# Shaping an antibody against a putative thioesterase domain

Our target is a putative thioesterase domain-containing protein from Planctomycetota: MDVSTLPFNKHLGLSVSPSDGNPTVTLRPCAHHLNHVDTVHATVIYGIAEAASGYCLLARFPSLVDSFVAVLRSASAKYRRPASPDGDLLGQGTLSEDSAVKFYERLTSRGRAAVDVEVSVTQNDTQLFTGTFGWFVAAKES

We start from this antibody Fv: VH: QVQLQQSGAELMKPGASVKISCKATGYTFTSHNMAWVKQRPGHGLEWIGEIVIRNGIPNYNEKFKGKATFTADTSSNTAYMQLSSLTSEDSAVYYCARIDLLEDAMDYWGQGTTLTVSS VL: DIQMTQTTSSLSASLGDRVTISCRASQDIKDFLNWYQQKPDGTVKLLIYYNSNLFSGVPSRFSGSGSGTDYSLTISNLEQEDIATYFCQQAYSSSDTFGGGTKLEIK

Predicted starting complex, target first:
Amino acid sequence: MDVSTLPFNKHLGLSVSPSDGNPTVTLRPCAHHLNHVDTVHATVIYGIAEAASGYCLLARFPSLVDSFVAVLRSASAKYRRPASPDGDLLGQGTLSEDSAVKFYERLTSRGRAAVDVEVSVTQNDTQLFTGTFGWFVAAKES
Amino acid sequence: QVQLQQSGAELMKPGASVKISCKATGYTFTSHNMAWVKQRPGHGLEWIGEIVIRNGIPNYNEKFKGKATFTADTSSNTAYMQLSSLTSEDSAVYYCARIDLLEDAMDYWGQGTTLTVSS
Amino acid sequence: DIQMTQTTSSLSASLGDRVTISCRASQDIKDFLNWYQQKPDGTVKLLIYYNSNLFSGVPSRFSGSGSGTDYSLTISNLEQEDIATYFCQQAYSSSDTFGGGTKLEIK
Repeated sequence: MDVSTLPFNKHLGLSVSPSDGNPTVTLRPCAHHLNHVDTVHATVIYGIAEAASGYCLLARFPSLVDSFVAVLRSASAKYRRPASPDGDLLGQGTLSEDSAVKFYERLTSRGRAAVDVEVSVTQNDTQLFTGTFGWFVAAKES
Repeated sequence: QVQLQQSGAELMKPGASVKISCKATGYTFTSHNMAWVKQRPGHGLEWIGEIVIRNGIPNYNEKFKGKATFTADTSSNTAYMQLSSLTSEDSAVYYCARIDLLEDAMDYWGQGTTLTVSS
Repeated sequence: DIQMTQTTSSLSASLGDRVTISCRASQDIKDFLNWYQQKPDGTVKLLIYYNSNLFSGVPSRFSGSGSGTDYSLTISNLEQEDIATYFCQQAYSSSDTFGGGTKLEIK
């Protein structure tokens, strides 16, 4: 699943990179994203980060799309710098190989597992946001 | 309504094997996992493990590997636990419990099966 | 294995009281904590899952709270039917573990 096709993400204006590299969620700021001091709303930055965390999982494990449901159980956020209206915002998730292997082994052996995805949002190579998104994934009932 | 009906009490001798059944009604049997829990007097509750009903894959608490064996029969909607090489330490009440995958919890429990192992 | 400790093994209270039952984990379990009620006849029911989510059909006088290693079950306005033993259980590690239980009696 392409996370940019979800209704909220589409209205927010998110786009995704192809999954063949470093999975990236991108937003080009426009007037509707700005607050009264001409910076990008913190909620927009959070939306980029959350989508990037989900895209990281889906890019790593494409089989999750059809057979599993994912719910966000926890999130933490640090807003490091204001985001200017000039320049794209890029969200990227990180999932270590050790965490990925442990998550998938538990998911396939017990039908459910939790995993944390670390996320950074950058603009012009400056880190604006860091966060941790705790996902819980379970096999669909059928 | 969800119900888990366990087989009746067992009186066994040391060294024997016993198989406890747990018949599920009121839901799609293959959509959930089944846990098994031991309760000795004065020792509280102890998770023995669980079985993924859809594919039959068991997961055991390390303490019970070699002691407990889980199986399931999807044609009769029944889960089973076999206990081997019984000792007096196996005397307990044993519960089956349905695991809902999203709750990650044992949401409905059987009535319990009392096992007494005596010489 | 993650050790779950309920330091109070037995507790007496009066009808209508607010009762709090504590549960401590040997490490952070990230809110993957469930509460169960076992009636004197042996019947076991899920009360709370994922720390604070009330299971369907459970009275709203039950609530769960806490984080990290320290969790609590609270029963407000205690009723006669609440005579039971209460167990916490972590679902964080690859092996589930239960607390030792807290038996609640009504004076």

The site runs from a helical stretch of the target, Arg106 to Arg110, across strands carrying Val69, Arg73, Arg112, Phe136 and Ala138, to the tail at Glu141 and Ser142. It offers plenty of positive charge beside a hydrophobic patch. Residues are numbered sequentially along each chain, not by an antibody scheme.

Every structure and outcome we will see is computed, and none has been measured. In each round, a script mutates the best design so far, the incumbent, and we compare the two.

## Round 1: heavy-chain Ile99→Thr, Leu102→Arg, Asp104→Lys; light-chain Ser94→Asn

The calculation strongly disfavors this set, and finds no reliable pose. In the incumbent's CDR-H3, Ile99 grazes the target's Arg112, Leu102 rests against Val69 and Ala138, and Asp104 forms a salt bridge with Arg112. Light-chain Ser94 hydrogen-bonds to the backbone of the target's Arg110. Putting two positive side chains into this arginine-rich site is a plausible problem, though we cannot separate the four mutations.

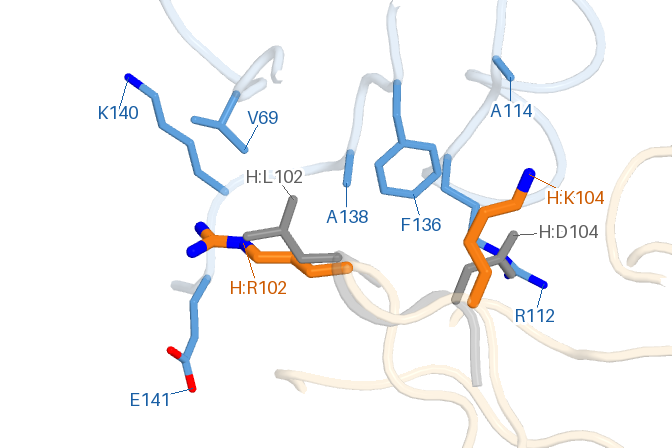
Heavy-chain Leu102→Arg and Asp104→Lys, with old side chains in gray, new ones in orange and target residues, including Val69, Arg112, Phe136 and Ala138, in blue. Only one of the repeated predictions is pictured each time, with dashes for its possible hydrogen bonds; the description keeps to bonds found in a majority of the models.

## Round 2: heavy-chain Ile99→Asp, Asp104→Arg; light-chain Tyr50→Trp, Ser94→Glu

This combination is predicted to diminish binding sharply. Again there is no trustworthy pose to inspect. Heavy-chain position 104 turns positive where it used to pair with the target's Arg112, and light-chain Tyr50, which lay against Arg73, grows bulkier. The charge reversal is a suspect shared with round 1, but neither round isolates it.

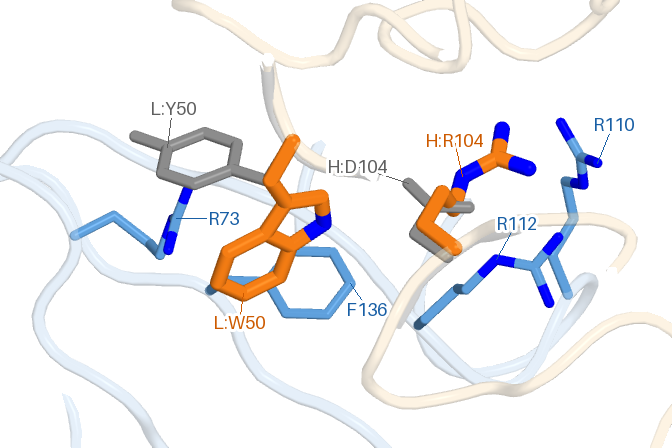
Heavy-chain Asp104→Arg and light-chain Tyr50→Trp, with target Arg73, Arg110, Arg112 and Phe136.

## Round 3: heavy-chain Leu102→Ala

This single mutation is heavily disfavored by the calculation. Alanine keeps the backbone hydrogen bond to the target's Arg73, but no longer reaches Val69 or Ala138. Elsewhere, heavy-chain Ser31 and Trp47 lose their contacts, and new ones from heavy-chain Ile99 and light-chain Ser93 do not compensate. We can infer that the leucine side chain matters, probably because it covers hydrophobic surface that a methyl group cannot.

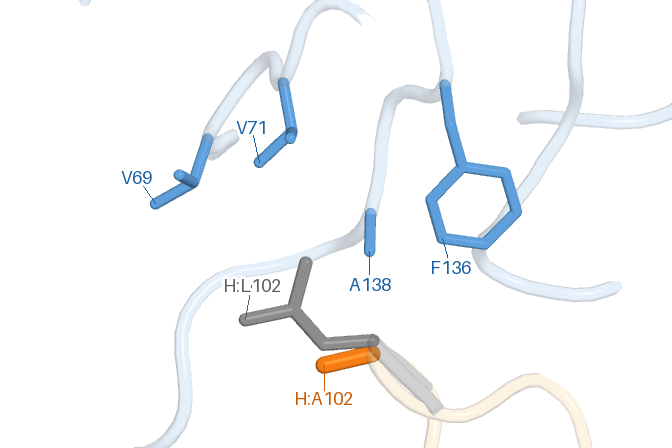
Heavy-chain Leu102→Ala, with target Val69, Val71, Phe136 and Ala138.

## Round 4: light-chain Ser94→Asp

Here the prediction is a boost in binding. This CDR-L3 position keeps its backbone hydrogen bond with the target's Arg110, and the new carboxylate adds a salt bridge to Arg106. A short acidic side chain seems well suited to a helix displaying arginines. We carry Asp94 forward in the new incumbent.

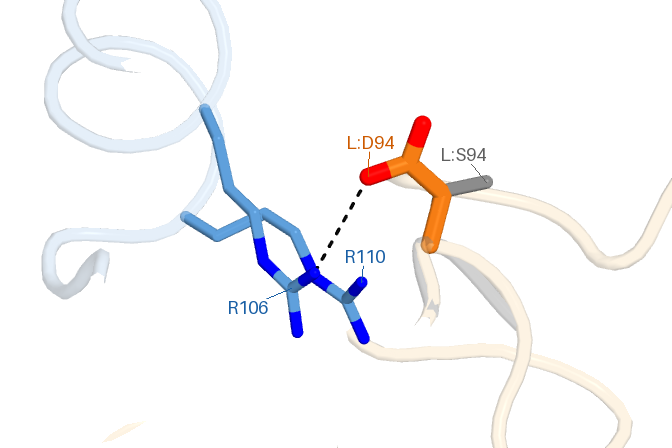
Light-chain Ser94→Asp, with target Arg106 and Arg110.

## Round 5: heavy-chain Thr30→Arg, Asp100→Thr; light-chain Tyr50→Phe, Asp94→Glu

The calculation comes down hard against these mutations, and the antibody adopts a different pose. Light-chain Glu94 has no salt bridge to the target's Arg106, making a backbone hydrogen bond with Arg112 instead. Light-chain position 50 leaves Arg73 for Lys102. On the heavy chain, Arg30 finds no stable partner and Thr100 only brushes Arg73. With the whole pose changed, we cannot blame any one residue.

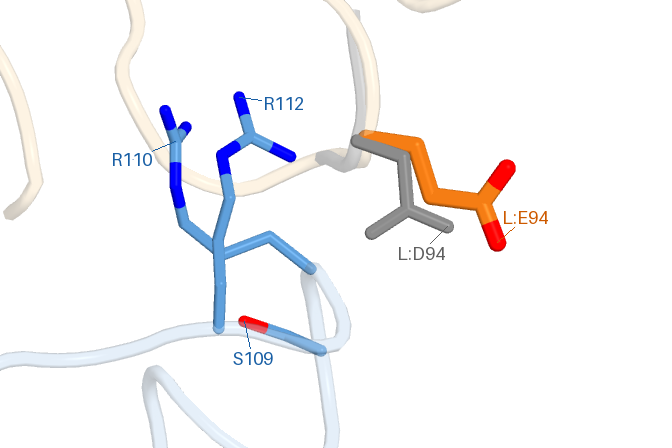
Light-chain Asp94→Glu, with the old binder laid onto the new pose and target Ser109, Arg110 and Arg112 drawn.

## Round 6: heavy-chain Asn33→Tyr

Tyrosine here is predicted to diminish binding. Asn33, in CDR-H1, hydrogen-bonds to the backbone of the target's Arg110, and the ring trades that bond for packing against Arg110 and Gly111. Nearby, heavy-chain Val52 loses touch with Arg110 and Asn59 loses its bond to the Ser109 backbone. A compact polar group apparently fits here better than a large ring, which may displace its neighbors.

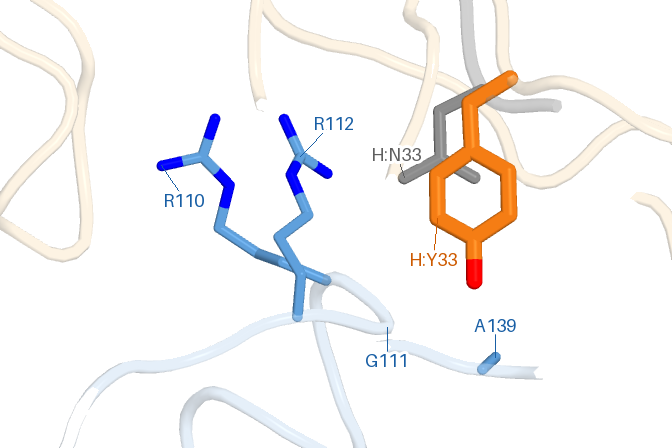
Heavy-chain Asn33→Tyr, with target Arg110, Gly111, Arg112 and Ala139.

## Round 7: heavy-chain His32→Lys, Glu50→Tyr, Val52→Tyr; light-chain Tyr92→Gln

This group is disfavored by the calculation. There are gains: heavy-chain Lys32 pairs with the target's Glu141, and Tyr52 lies against Arg110 and Gly111. But heavy-chain Glu50 had salt bridges to both Arg110 and Arg112, and tyrosine offers only a hydrogen bond and packing with Arg110. Light-chain position 92 also loses its backbone bond to Arg106. Removing the acid between those two arginines may well outweigh the gains.

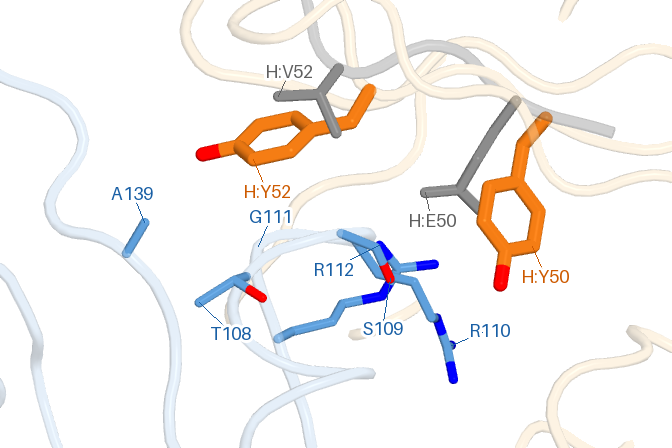
Heavy-chain Val52→Tyr and Glu50→Tyr, with target residues including Ser109, Arg110, Gly111 and Arg112.

## Round 8: heavy-chain His32→Phe, Asn59→Ile, Asp104→Gln; light-chain Tyr92→Asp

Predicted binding falls steeply. Heavy-chain Gln104 still sits against the target's Arg112 and Phe136, but a neutral hydrogen bond replaces the salt bridge. Heavy-chain Ile59 drops the bond to the Ser109 backbone, and Phe32 makes no lasting contact. Light-chain Asp92 keeps the backbone bond to Arg106 without adding a salt bridge. The result fits a need for negative charge at heavy-chain 104, although the other mutations may contribute.

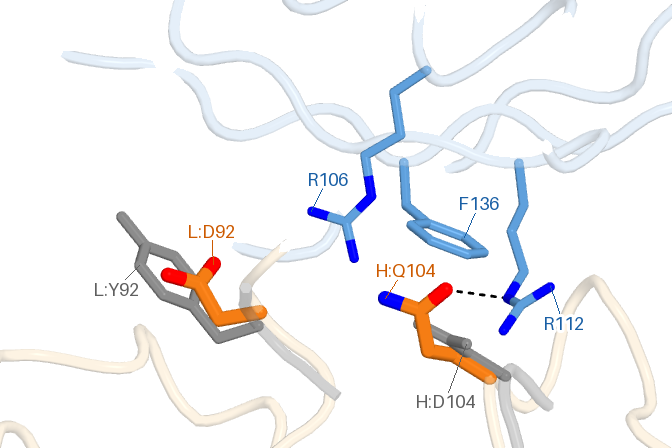
Heavy-chain Asp104→Gln and light-chain Tyr92→Asp, with target Arg106, Arg112 and Phe136.

## Round 9: heavy-chain Asp100→Glu, Leu101→Ala; light-chain Phe32→His, Tyr50→Phe

The calculation prefers the incumbent. Heavy-chain Ala101 no longer reaches the target's Ala139, light-chain His32 gives up Ala114, and light-chain Phe50 lacks the hydroxyl to bond with the Arg73 backbone. Heavy-chain Glu100 escapes the like-charge encounter with Glu141 but finds no partner. Some packing appears elsewhere, yet the combined losses probably cost more.

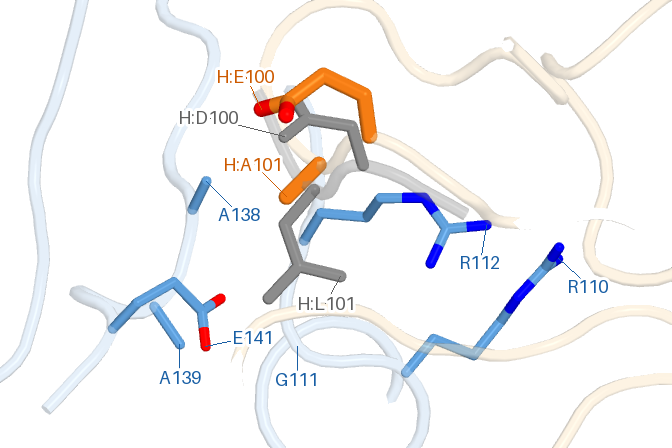
Heavy-chain Leu101→Ala and Asp100→Glu, with target residues including Arg112, Ala139 and Glu141.

## Round 10: heavy-chain His32→Tyr, Asp100→His; light-chain Asp31→Gly, Asp94→Ser

These mutations are predicted to diminish binding greatly. Returning light-chain 94 to serine removes the salt bridge with the target's Arg106. Heavy-chain Tyr32 only skims Glu141, as histidine did, while heavy-chain His100 and light-chain Gly31 make no persistent contact. The contacts alone hardly explain so large a drop. Stripping three acids from an antibody facing a positive surface may be part of it.

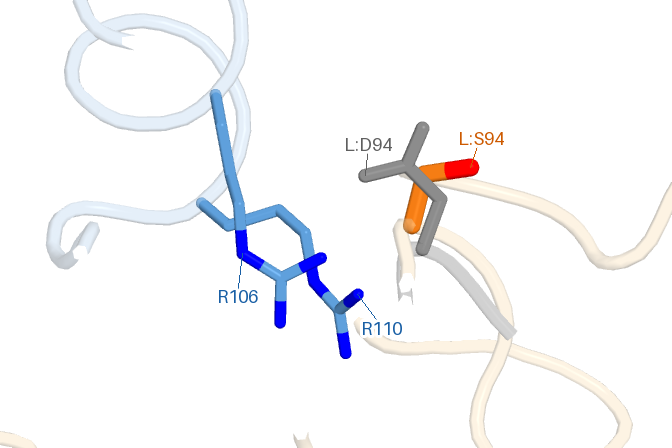
Light-chain Asp94→Ser, with target Arg106 and Arg110.

## Round 11: heavy-chain Leu101→Trp; light-chain Phe32→Glu, Tyr50→Arg, Ala91→Arg

The calculation strongly disfavors the variant and cannot place it with confidence. We can reason only from the incumbent. Tryptophan must fit where heavy-chain Leu101 meets the target's Arg112 and Ala139. On the light chain, glutamate replaces a ring lying on Ala114 and Phe136, and arginines arrive beside Arg73 and Arg106. Crowding, lost packing and repulsion are all possible.

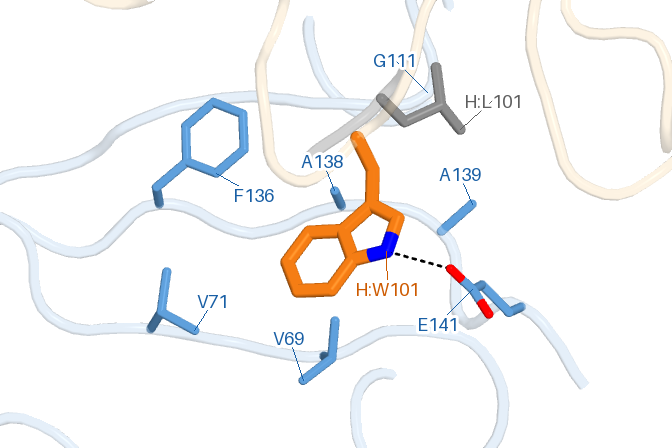
Heavy-chain Leu101→Trp, with target residues including Gly111, Phe136, Ala138 and Ala139.

## Round 12: heavy-chain Ser31→Asp; light-chain Ala91→Val

This pair is favored by the calculation. Heavy-chain Asp31 keeps serine's contact with the target's Glu141 and adds hydrogen bonds to the backbone and side chain of Ser142, despite the like charges now close together. Light-chain Val91 preserves the backbone bond to Arg106. Heavy-chain Arg54 also reaches the Lys140 backbone, and Ile99 settles against Arg112. A firmer hold on the tail is a reasonable explanation, but neither mutation is tested alone. Both join the incumbent.

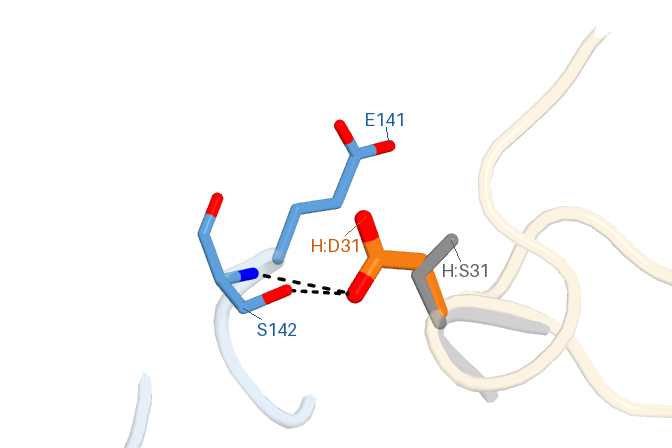
Heavy-chain Ser31→Asp, with target Glu141 and Ser142.

## Round 13: heavy-chain Asn33→Arg; light-chain Val91→Ile

The prediction is a severe loss of binding, with no dependable pose. Heavy-chain Asn33 bonded to the target's Arg110 backbone, and arginine would bring both bulk and positive charge there. That agrees with round 6, where a larger residue also fared poorly. Still, the extra bulk at light-chain 91, beside Arg106, could share the blame.

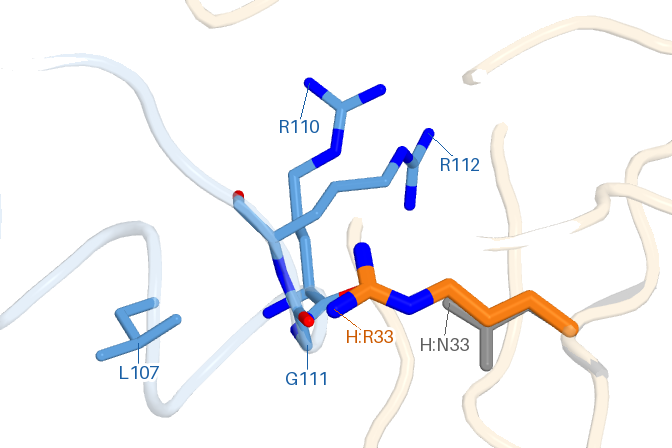
Heavy-chain Asn33→Arg, with the variant laid onto the earlier design's pose and target Leu107, Arg110, Gly111 and Arg112 drawn.

## Round 14: light-chain Tyr92→Phe

Predicted binding is essentially unchanged. The backbone hydrogen bond to the target's Arg106 survives, though heavy-chain Ile99 slips away from Arg112. The tyrosine hydroxyl therefore seems dispensable, and we keep the incumbent.

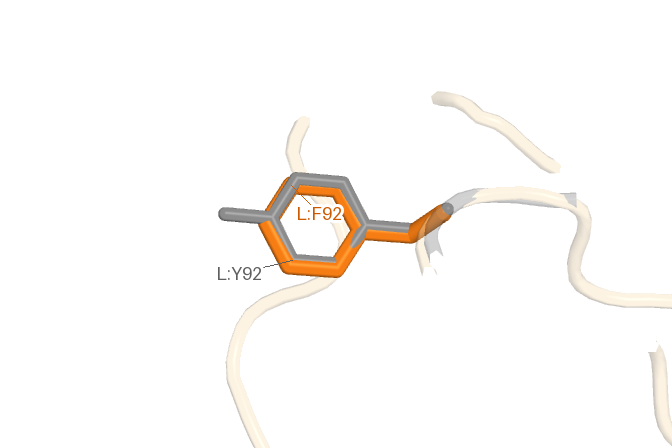
Light-chain Tyr92→Phe, with no target residue close enough to be drawn.

## Round 15: heavy-chain Val52→Asn; light-chain Lys30→Arg, Tyr92→Phe, Ser93→Gly

Together, these are predicted to boost binding. Heavy-chain Asn52 exchanges packing on the target's Arg110 for a hydrogen bond to the Ser109 backbone, which Asn59 relinquishes. Also in CDR-H2, Asn55 now bonds to the Thr108 backbone and Ile57 rests on Ser109. Light-chain Arg30 keeps the salt bridge to Asp116 and adds a hydrogen bond to Ser74.

In CDR-L3, Gly93 retains its backbone bond to Arg106, but Phe92 only grazes that residue and Asp94 loses its salt bridge. The gain may come from CDR-H2's closer fit on the helix and from Arg30's reach, though we cannot apportion it. All four mutations go forward.

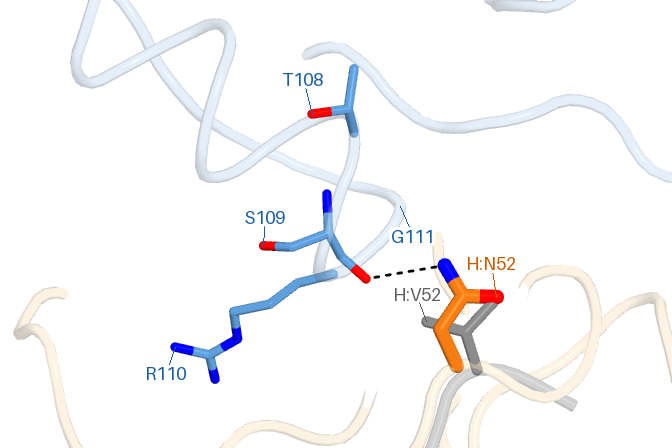
Heavy-chain Val52→Asn, with target Thr108, Ser109, Arg110 and Gly111.

## Round 16: heavy-chain Asn59→Leu

The calculation is about indifferent to this mutation. Leucine leans on the target's Arg110 just as asparagine did. Light-chain Asp94 regains its Arg106 salt bridge but loses its backbone bond to Arg110, among other small exchanges. With Asn52 now holding the Ser109 backbone, heavy-chain 59 may not need to be polar. The incumbent stays.

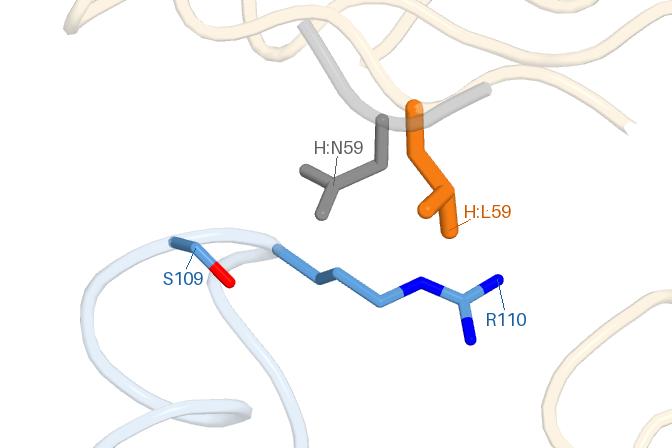
Heavy-chain Asn59→Leu, with target Ser109 and Arg110.

## Where we arrive

The best design overall comes from round 15: VH: QVQLQQSGAELMKPGASVKISCKATGYTFTDHNMAWVKQRPGHGLEWIGEINIRNGIPNYNEKFKGKATFTADTSSNTAYMQLSSLTSEDSAVYYCARIDLLEDAMDYWGQGTTLTVSS VL: DIQMTQTTSSLSASLGDRVTISCRASQDIRDFLNWYQQKPDGTVKLLIYYNSNLFSGVPSRFSGSGSGTDYSLTISNLEQEDIATYFCQQVFGDSDTFGGGTKLEIK

It carries heavy-chain Ser31→Asp and Val52→Asn, with light-chain Lys30→Arg, Ala91→Val, Tyr92→Phe, Ser93→Gly and Ser94→Asp. The calculation favors it greatly over the start and models its interface with confidence.

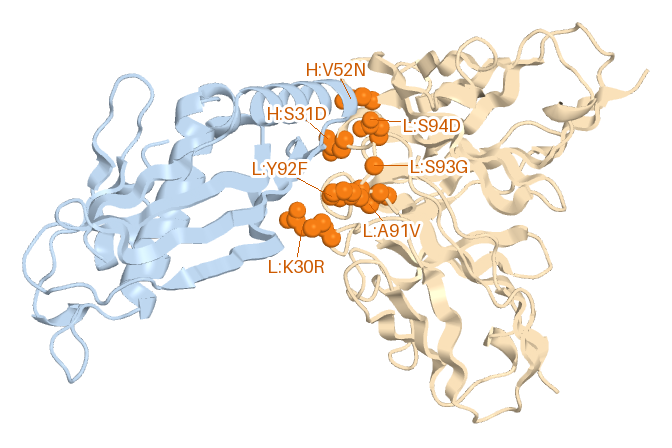
The whole final complex, with the target in pale blue, the binder in pale orange and side chains that differ from the start as orange spheres.

## What this target wants

First, the predictions favor acids facing the target's arginines. Heavy-chain Glu50 and Asp104 and light-chain Asp96 pair with Arg110 and Arg112. Light-chain Asp94 helps when introduced alone, although its bridge to Arg106 comes and goes.

Second, they favor hydrophobic cover on the strands. The evidence is clearest for heavy-chain Leu102, which meets the target's Phe136 in the final model. Heavy-chain Leu101 and light-chain Phe32 and Tyr50 supply further packing.

Third, they favor compact polar groups that bond to the target's backbone: heavy-chain Asn33 and Asn52 at the helix, and Asp31 at the tail. Positive charge has a place where it finds a partner, as light-chain Arg30 does in Asp116. Heavy-chain 59 tolerates leucine, and light-chain 92 takes tyrosine or phenylalanine.

The predictions argue against shrinking heavy-chain Leu102 or enlarging Asn33. They also discourage removing the central acids or pointing positive charge at the arginines, though those warnings rest on rounds with several mutations at once.